The target was a bacterial cyclophilin-like domain-containing protein.

Target sequence: MRKTKKMIIFTVAAYAWAACLDQAAPARDGRSTGGKQTMQITIKAKDTGQTILFNLNDSQAARDLVQQLPITTTIEDYGSNEKIFYPPLKLNTADTPLAKNIRAGTLAWYAPWGDVVLFYDTFRSANGLYALGQAASGTELIQRLSGTIQIEAVDRQPESSISGR

Starting minibinder: SRPLTQAEQKALLKMRKIHHKYVSQAESPEQEAALDRLRDVLVDQFYEYRDENPDDDHEEFVEAFRQELRELLAELQAAAAQ

Folding the sequences together gives this model.
Amino acid sequence: MRKTKKMIIFTVAAYAWAACLDQAAPARDGRSTGGKQTMQITIKAKDTGQTILFNLNDSQAARDLVQQLPITTTIEDYGSNEKIFYPPLKLNTADTPLAKNIRAGTLAWYAPWGDVVLFYDTFRSANGLYALGQAASGTELIQRLSGTIQIEAVDRQPESSISGR
Amino acid sequence: SRPLTQAEQKALLKMRKIHHKYVSQAESPEQEAALDRLRDVLVDQFYEYRDENPDDDHEEFVEAFRQELRELLAELQAAAAQ
Repeated sequence: MRKTKKMIIFTVAAYAWAACLDQAAPARDGRSTGGKQTMQITIKAKDTGQTILFNLNDSQAARDLVQQLPITTTIEDYGSNEKIFYPPLKLNTADTPLAKNIRAGTLAWYAPWGDVVLFYDTFRSANGLYALGQAASGTELIQRLSGTIQIEAVDRQPESSISGR
Repeated sequence: SRPLTQAEQKALLKMRKIHHKYVSQAESPEQEAALDRLRDVLVDQFYEYRDENPDDDHEEFVEAFRQELRELLAELQAAAAQ
């Protein structure tokens, strides 16, 4: 079990030295054509029942997040302006815009660490930070989130698109 | 591609704090970029390694991660001082 761990890490370290000359490829703004329906999710604190509603953008990463819902997990603090959680699977950032104008209520994906971020204060953006959406209600509740949360899709999809046989 | 366990999530958070610590000690954008690239490679290896070690708390991986970042930064700073 542990023998494989050491070999993997050693090989990776040697590779990192060689990669000093590589530039990270810039993330490109991707824009899907606007949909008729805005994807929405709720994040609910299990201990208080308080609920935050987010409008998601029309990005691949946002769709990948929705496809993993529902999620029950622990919300964690990071820094002095973020609450974070880890979806079960990483999100694909193809056609996903970089986070800009970050403020309280911004929902983002931080690709380098694989966490979804709920901002409750301003932030200068960072490499690898992608926009998922913005709080529609409950922005003021984000800073108080703690413990177990439940993330669910708000299912307002037109049923006519799926009712074929 | 399987869901992360609680132990794996805690390991990722520890590694993130370690990475932030060494990035804050970087003396140039080039040193920061090198630490970021090593982090990217090791995080990818963590995801591969967790598949082989599902019951591990990953404490040894986290410590190896710390050591690699520390050594890389020390080497880069020694080279920059020449």

All structures and effects on binding described here came from computational prediction, not laboratory measurement.

## Round 1

S1Q/H20Q/S24R/R50M was applied to the starting binder. Ser1, in the N-terminal loop, grazed target Leu89, and His20, in helix 1, grazed target Tyr78. Ser24 and Arg50 had no lasting target contact.

Predicted affinity rose above that of the start, and this became the best design so far. Gln1 rested against Leu89, Gln20 hydrogen-bonded to Tyr78, and binder Leu4 gained contact with target Tyr86. Glutamine's reach and amide group may have helped, though no substitution was tested alone.

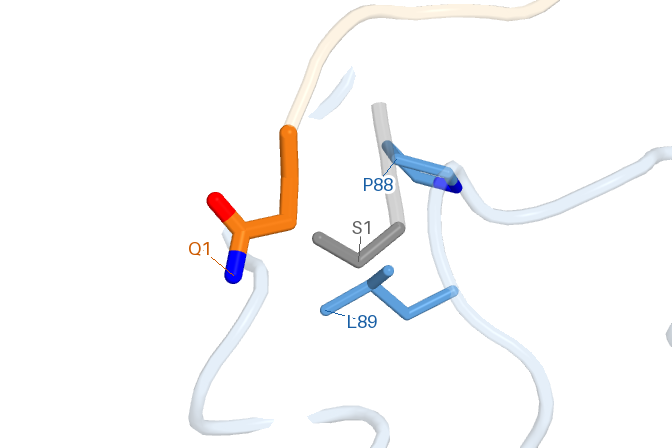
S1Q near target Pro88 and Leu89, with the old binder overlaid on the new pose (old side chain gray, new orange, target residues blue). In every panel, a dashed line is a polar contact in that particular model; the text counts only contacts that most of the models share.

## Round 2

P3S/L12F changed a loop proline that brushed target Pro88 and a helix 1 leucine that lay against target Tyr86.

The pair counted as a loss for predicted binding and was dropped. Ser3 hydrogen-bonded to the backbone of target Thr72 and Phe12 still met Tyr86, but the pose shifted and binder Arg16 lost its salt bridge to target Glu82. A bulkier ring or a looser loop could have displaced the binder.

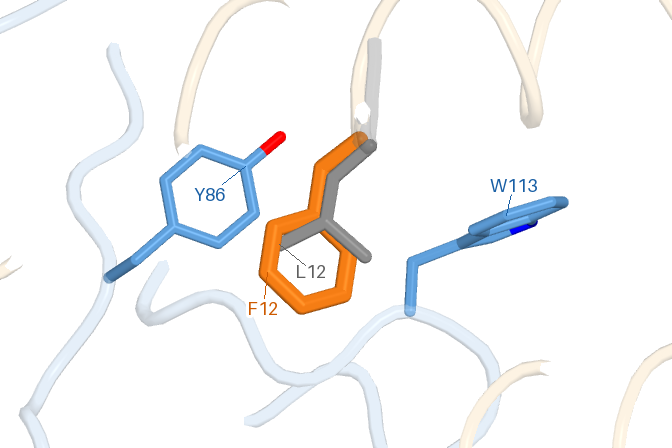
L12F with target Tyr86 and Trp113.

## Round 3

M15N/V41G/D56Y replaced Met15 (helix 1), which leaned on target Trp113, Val41 (helix 2), which met target Tyr15, and loop residue Asp56, which had no regular partner.

Modelled binding came out much weaker than for the best design so far. Asn15 still reached Trp113 and Tyr56 found target Met7, but Gly41 lost Tyr15. Removing nonpolar surface beside two aromatic rings was a plausible cost.

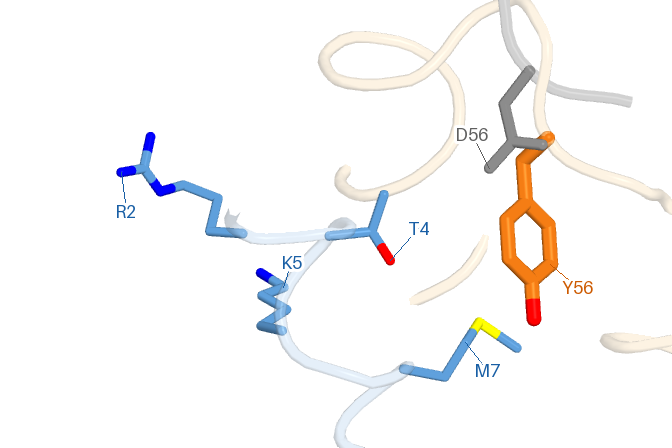
D56Y with target Arg2, Thr4, Lys5 and Met7.

## Round 4

D56E/F65Y lengthened the same loop aspartate and added a hydroxyl to Phe65 in helix 3, which sat against target Trp113.

Predicted engagement of the target waned sharply. Glu56 made no stable contact, and Tyr65 only skimmed Trp113. The hydroxyl may have suited this nonpolar spot poorly, although both variants that replaced Asp56 fared badly.

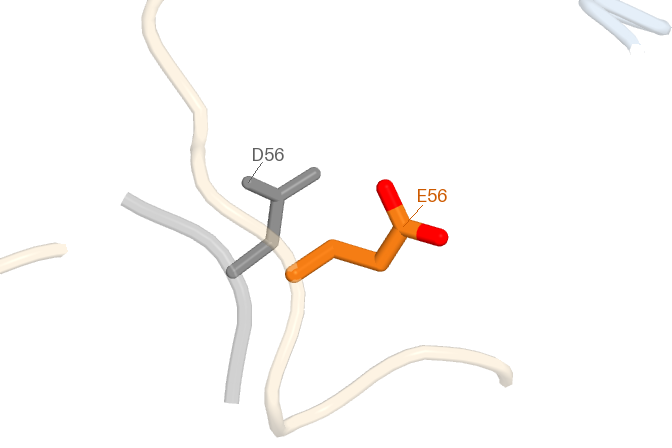
D56E with the old binder overlaid on the new pose and no target residue near enough to draw.

## Round 5

M15I/D40E/V43I altered Met15 and helix 2's Val43, both against target Trp113, plus Asp40, which brushed target Pro112.

Computed affinity stood far below that of the best design so far. The complex could not be modelled reliably, so new contacts were unknown. Isoleucine's branching at 15 or extra bulk at 43 might have disturbed the fit around the tryptophan.

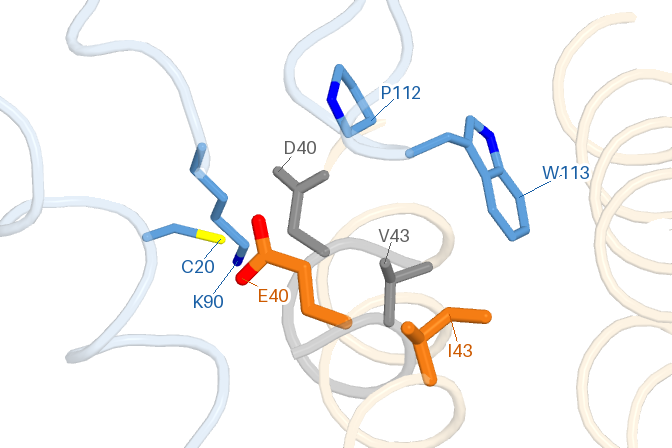
V43I/D40E with target Cys20, Lys90, Pro112 and Trp113.

## Round 6

Q1N/R37L/E60V/L72F spanned the binder. Gln1 contacted target Leu89. Arg37, in helix 2, hydrogen-bonded to the backbone of target Ala19 and Cys20 and lay against Cys20 and Asp22. In helix 3, Glu60 had no steady partner and Leu72 grazed target Trp17.

The set was a predicted setback for binding. Asn1 kept Leu89, Phe72 settled against Trp17 and Cys20, and binder Glu68 gained target Ala13. Leu37 retained only Cys20, and its side chain's inability to hydrogen-bond may have outweighed those gains.

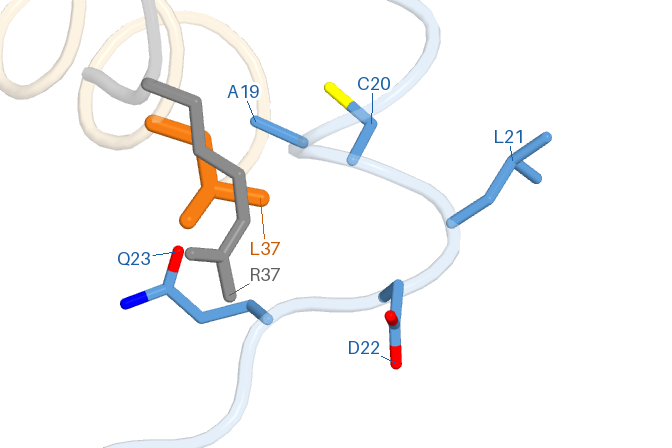
R37L with target Ala19, Cys20, Leu21, Asp22 and Gln23.

## Round 7

Q6E/A11G/E59D changed Gln6 in helix 1, which just reached target Thr74. Ala11 (helix 1) and Glu59 (helix 3) had no consistent target contact.

Binding came out stronger in the prediction, making this the best design so far. None of the new residues held a target contact. Binder Leu4 gained a backbone-to-backbone hydrogen bond with target Pro88, while the Gln20 bond to target Tyr78 and binder Asp44's salt bridge to target Lys90 disappeared. The benefit was probably indirect, perhaps a better-seated N-terminal loop.

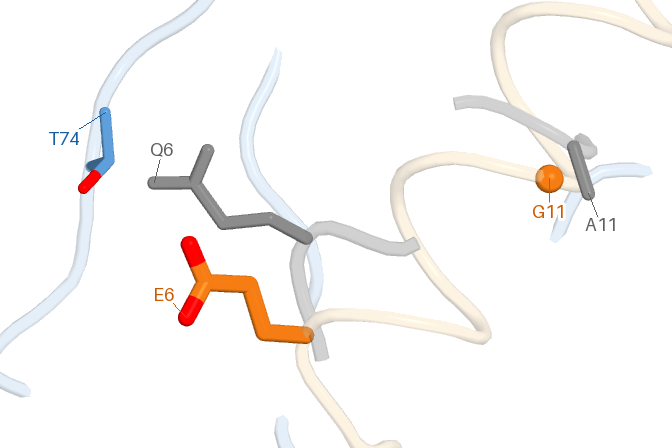
Q6E/A11G with target Thr74.

## Round 8

R2A/P29E replaced loop residue Arg2, which lightly touched target Pro88 and Leu89, and Pro29 in helix 2, which had no target partner.

Modelled engagement fell steeply. Ala2 kept the light contacts, Gln20 regained its bond to target Tyr78, and Arg37 lay against target Cys20. The contacts did not explain the drop.

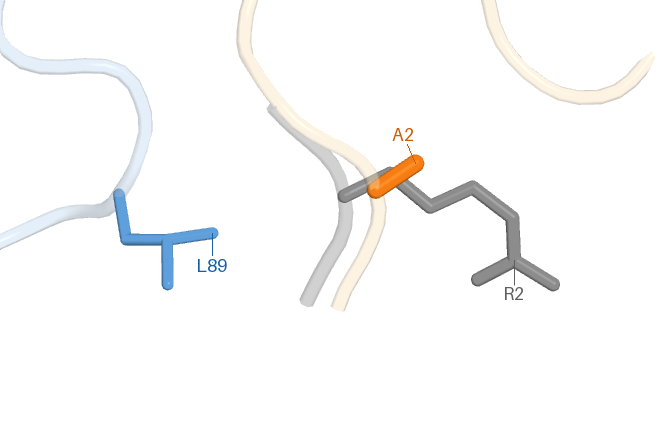
R2A with target Leu89.

## Round 9

K21Y/L72H changed Lys21 in helix 1 and Leu72 in helix 3, neither then in steady contact with the target.

Predicted affinity ended well below that of the best design so far. Neither new residue engaged the target, and binder Gln1 lost target Leu89. A polar histidine may have unsettled the binder's own helix packing.

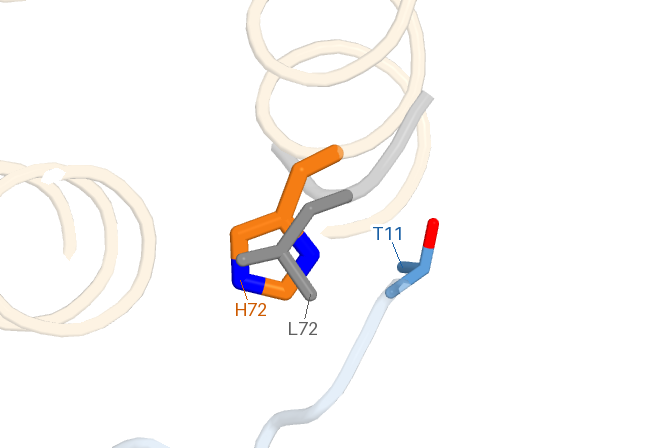
L72H with target Thr11.

## Round 10

P3F/Q20W/R39L/E68Y included Arg39 in helix 2, which lay across target Pro112 and Trp113. The others made glancing contacts: Pro3 with target Pro88 and Leu89, Gln20 with Tyr78, and Glu68 (helix 3) with Val12.

The combination counted as a heavy loss for computed binding, and no dependable pose emerged. Shortening residue 39 or crowding the interface with three aromatic rings could have been responsible.

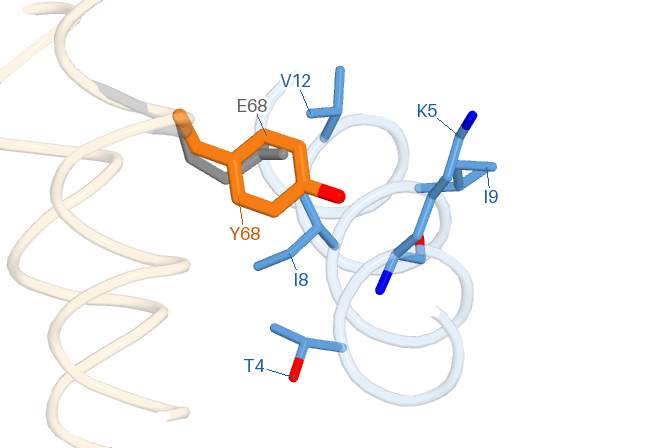
E68Y, overlaid on the earlier design's pose, with target Thr4, Lys5, Ile8, Ile9 and Val12.

## Round 11

R39F/L42A/E68L again changed Arg39, beside target Pro112 and Trp113, and Glu68, near target Val12. Leu42 in helix 2 had no persistent target contact at this stage.

Predicted binding was much weaker, with the binder's placement uncertain. Phenylalanine lacks arginine's flexibility and charge, and Ala42 may have left a cavity between the binder's helices.

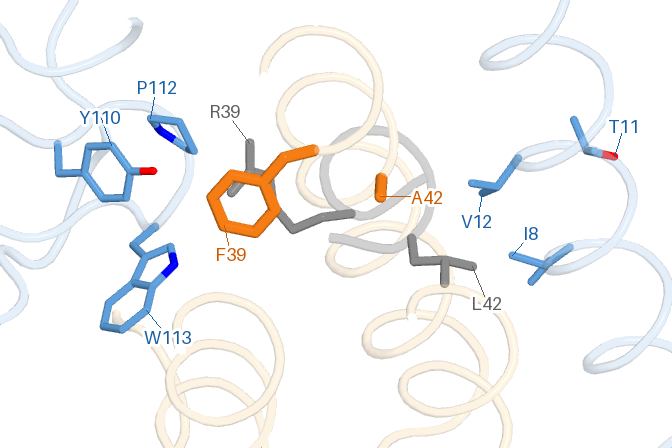
R39F/L42A with target Ile8, Thr11, Val12, Tyr110, Pro112 and Trp113.

## Round 12

L12Q/R39M replaced two neighbors of target Trp113. Leu12 also contacted target Tyr86, and Arg39 target Pro112.

Computed engagement waned markedly, leaving no trustworthy pose. Gln12 brought a polar amide to an aromatic patch, while Met39 kept a long chain but lost the positive charge that can favor a tryptophan ring. Either might have hurt.

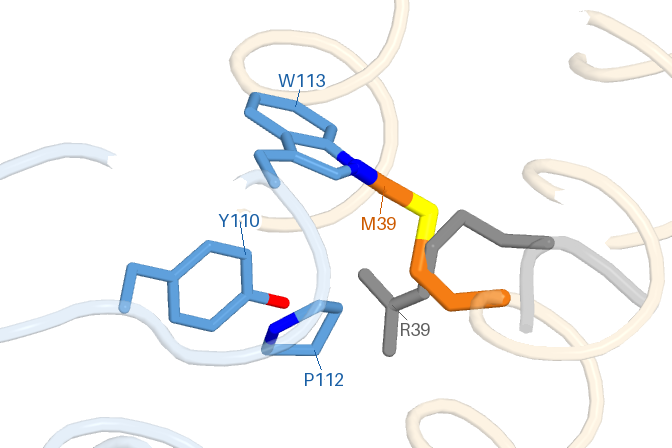
R39M with target Tyr110, Pro112 and Trp113.

## Round 13

D40G/V41L/E68W changed three residues in light contact with the target: Asp40 with Pro112, Val41 with Tyr15, and Glu68 with Val12.

Modelled affinity stood far under that of the best design so far, and the binding mode was unresolved. Glycine may have destabilized helix 2, or the larger side chains may have crowded the target's helix.

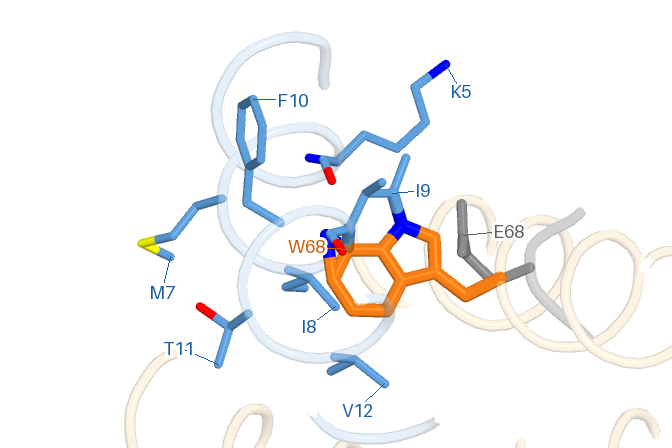
E68W with target Lys5 and the stretch from Met7 to Val12.

## Round 14

Q1N/Q9L shortened Gln1, which rested on target Leu89, and replaced helix 1's Gln9, which rested on target Tyr86.

The pair was a major predicted loss for binding and gave no reliable complex. Asn1 had preserved its contact in round 6, casting suspicion on Leu9, although that earlier variant also ranked lower.

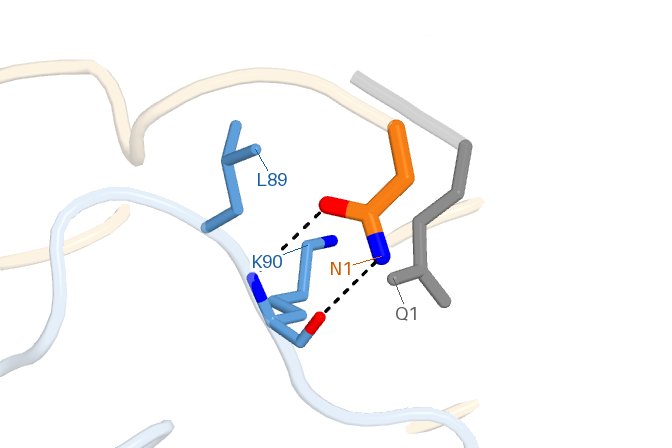
Q1N with target Leu89 and Lys90.

## Round 15

A7K/H58P changed Ala7 in helix 1 and His58 at the start of helix 3. Neither had a steady target contact.

Predicted binding came out stronger, and this became the best design so far. The new residues also stayed clear of the target, so contacts offered no explanation. Proline often suits a helix's first turn and may have steadied the fold.

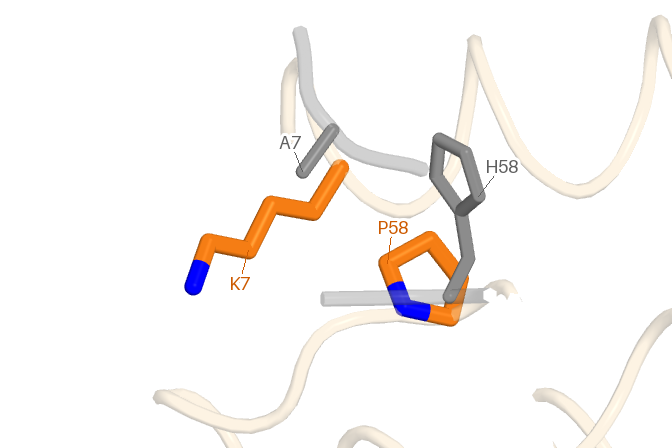
A7K/H58P, with no target residue near enough to draw.

## Round 16

Q9I/E30Y/R39Y/A64Q replaced Gln9, against target Tyr86, and Arg39, against target Pro112 and Trp113. Ala64 (helix 3) grazed target Ile8, and Glu30 (helix 2) had no regular partner.

Modelled engagement dropped greatly, and the pose was too uncertain to interpret. As in earlier variants at positions 9 and 39, a long polar side chain gave way to a more hydrophobic one, possibly spoiling the fit.

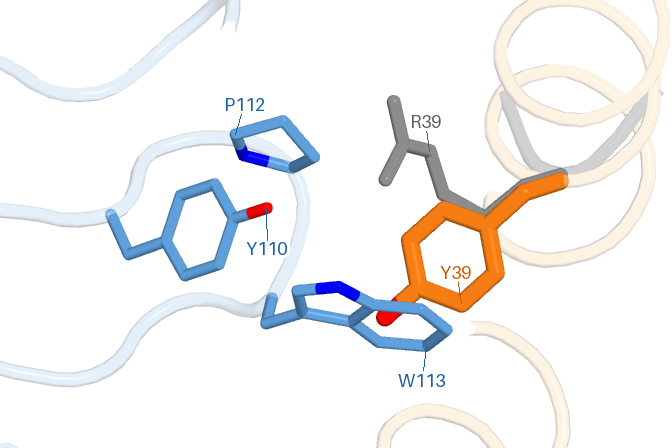
R39Y, overlaid on the earlier design's pose, with target Tyr110, Pro112 and Trp113.

## Final design and target preferences

The round 15 design was the best overall, ranking far above the start with a confidently predicted interface. It carried S1Q/Q6E/A7K/A11G/H20Q/S24R/R50M/H58P/E59D.

Final sequence: QRPLTEKEQKGLLKMRKIHQKYVRQAESPEQEAALDRLRDVLVDQFYEYMDENPDDDPDEFVEAFRQELRELLAELQAAAAQ

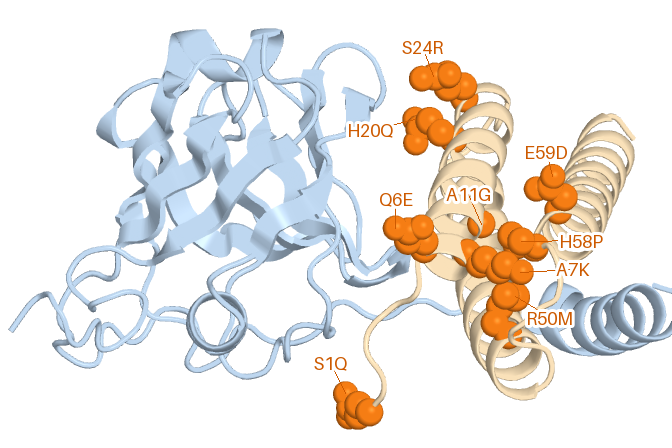
The final complex, with the target pale blue, the binder pale orange and side chains that differ from the start as orange spheres.

The predictions favored keeping the central interface and varying its surroundings. Target Trp113 was enclosed by binder Met15, Arg16, His19, Arg39 and Val43, a mix of nonpolar and nitrogen-bearing side chains. Arg16 also formed salt bridges to target Glu82 and Asp115 and contacted Tyr78 and Tyr110, suggesting a need for a long, positive residue there.

Target Tyr86 was best served by binder leucines at 4 and 12 and glutamine at 9, with Leu4's backbone bonding to target Pro88. Along the target's N-terminal helix, binder Phe61 met Ile8, Glu68 met Val12, Val41 met Tyr15 and Leu72 met Ala16, while Arg37 donated hydrogen bonds to the backbone of Ala18 and Leu21.

The predictions disfavored replacing binder Arg39, Gln9, Leu12 or Met15, putting large hydrophobic residues at 68, and giving up Arg37's hydrogen bonds. Because every substitution came with others, these cautions remained inferences.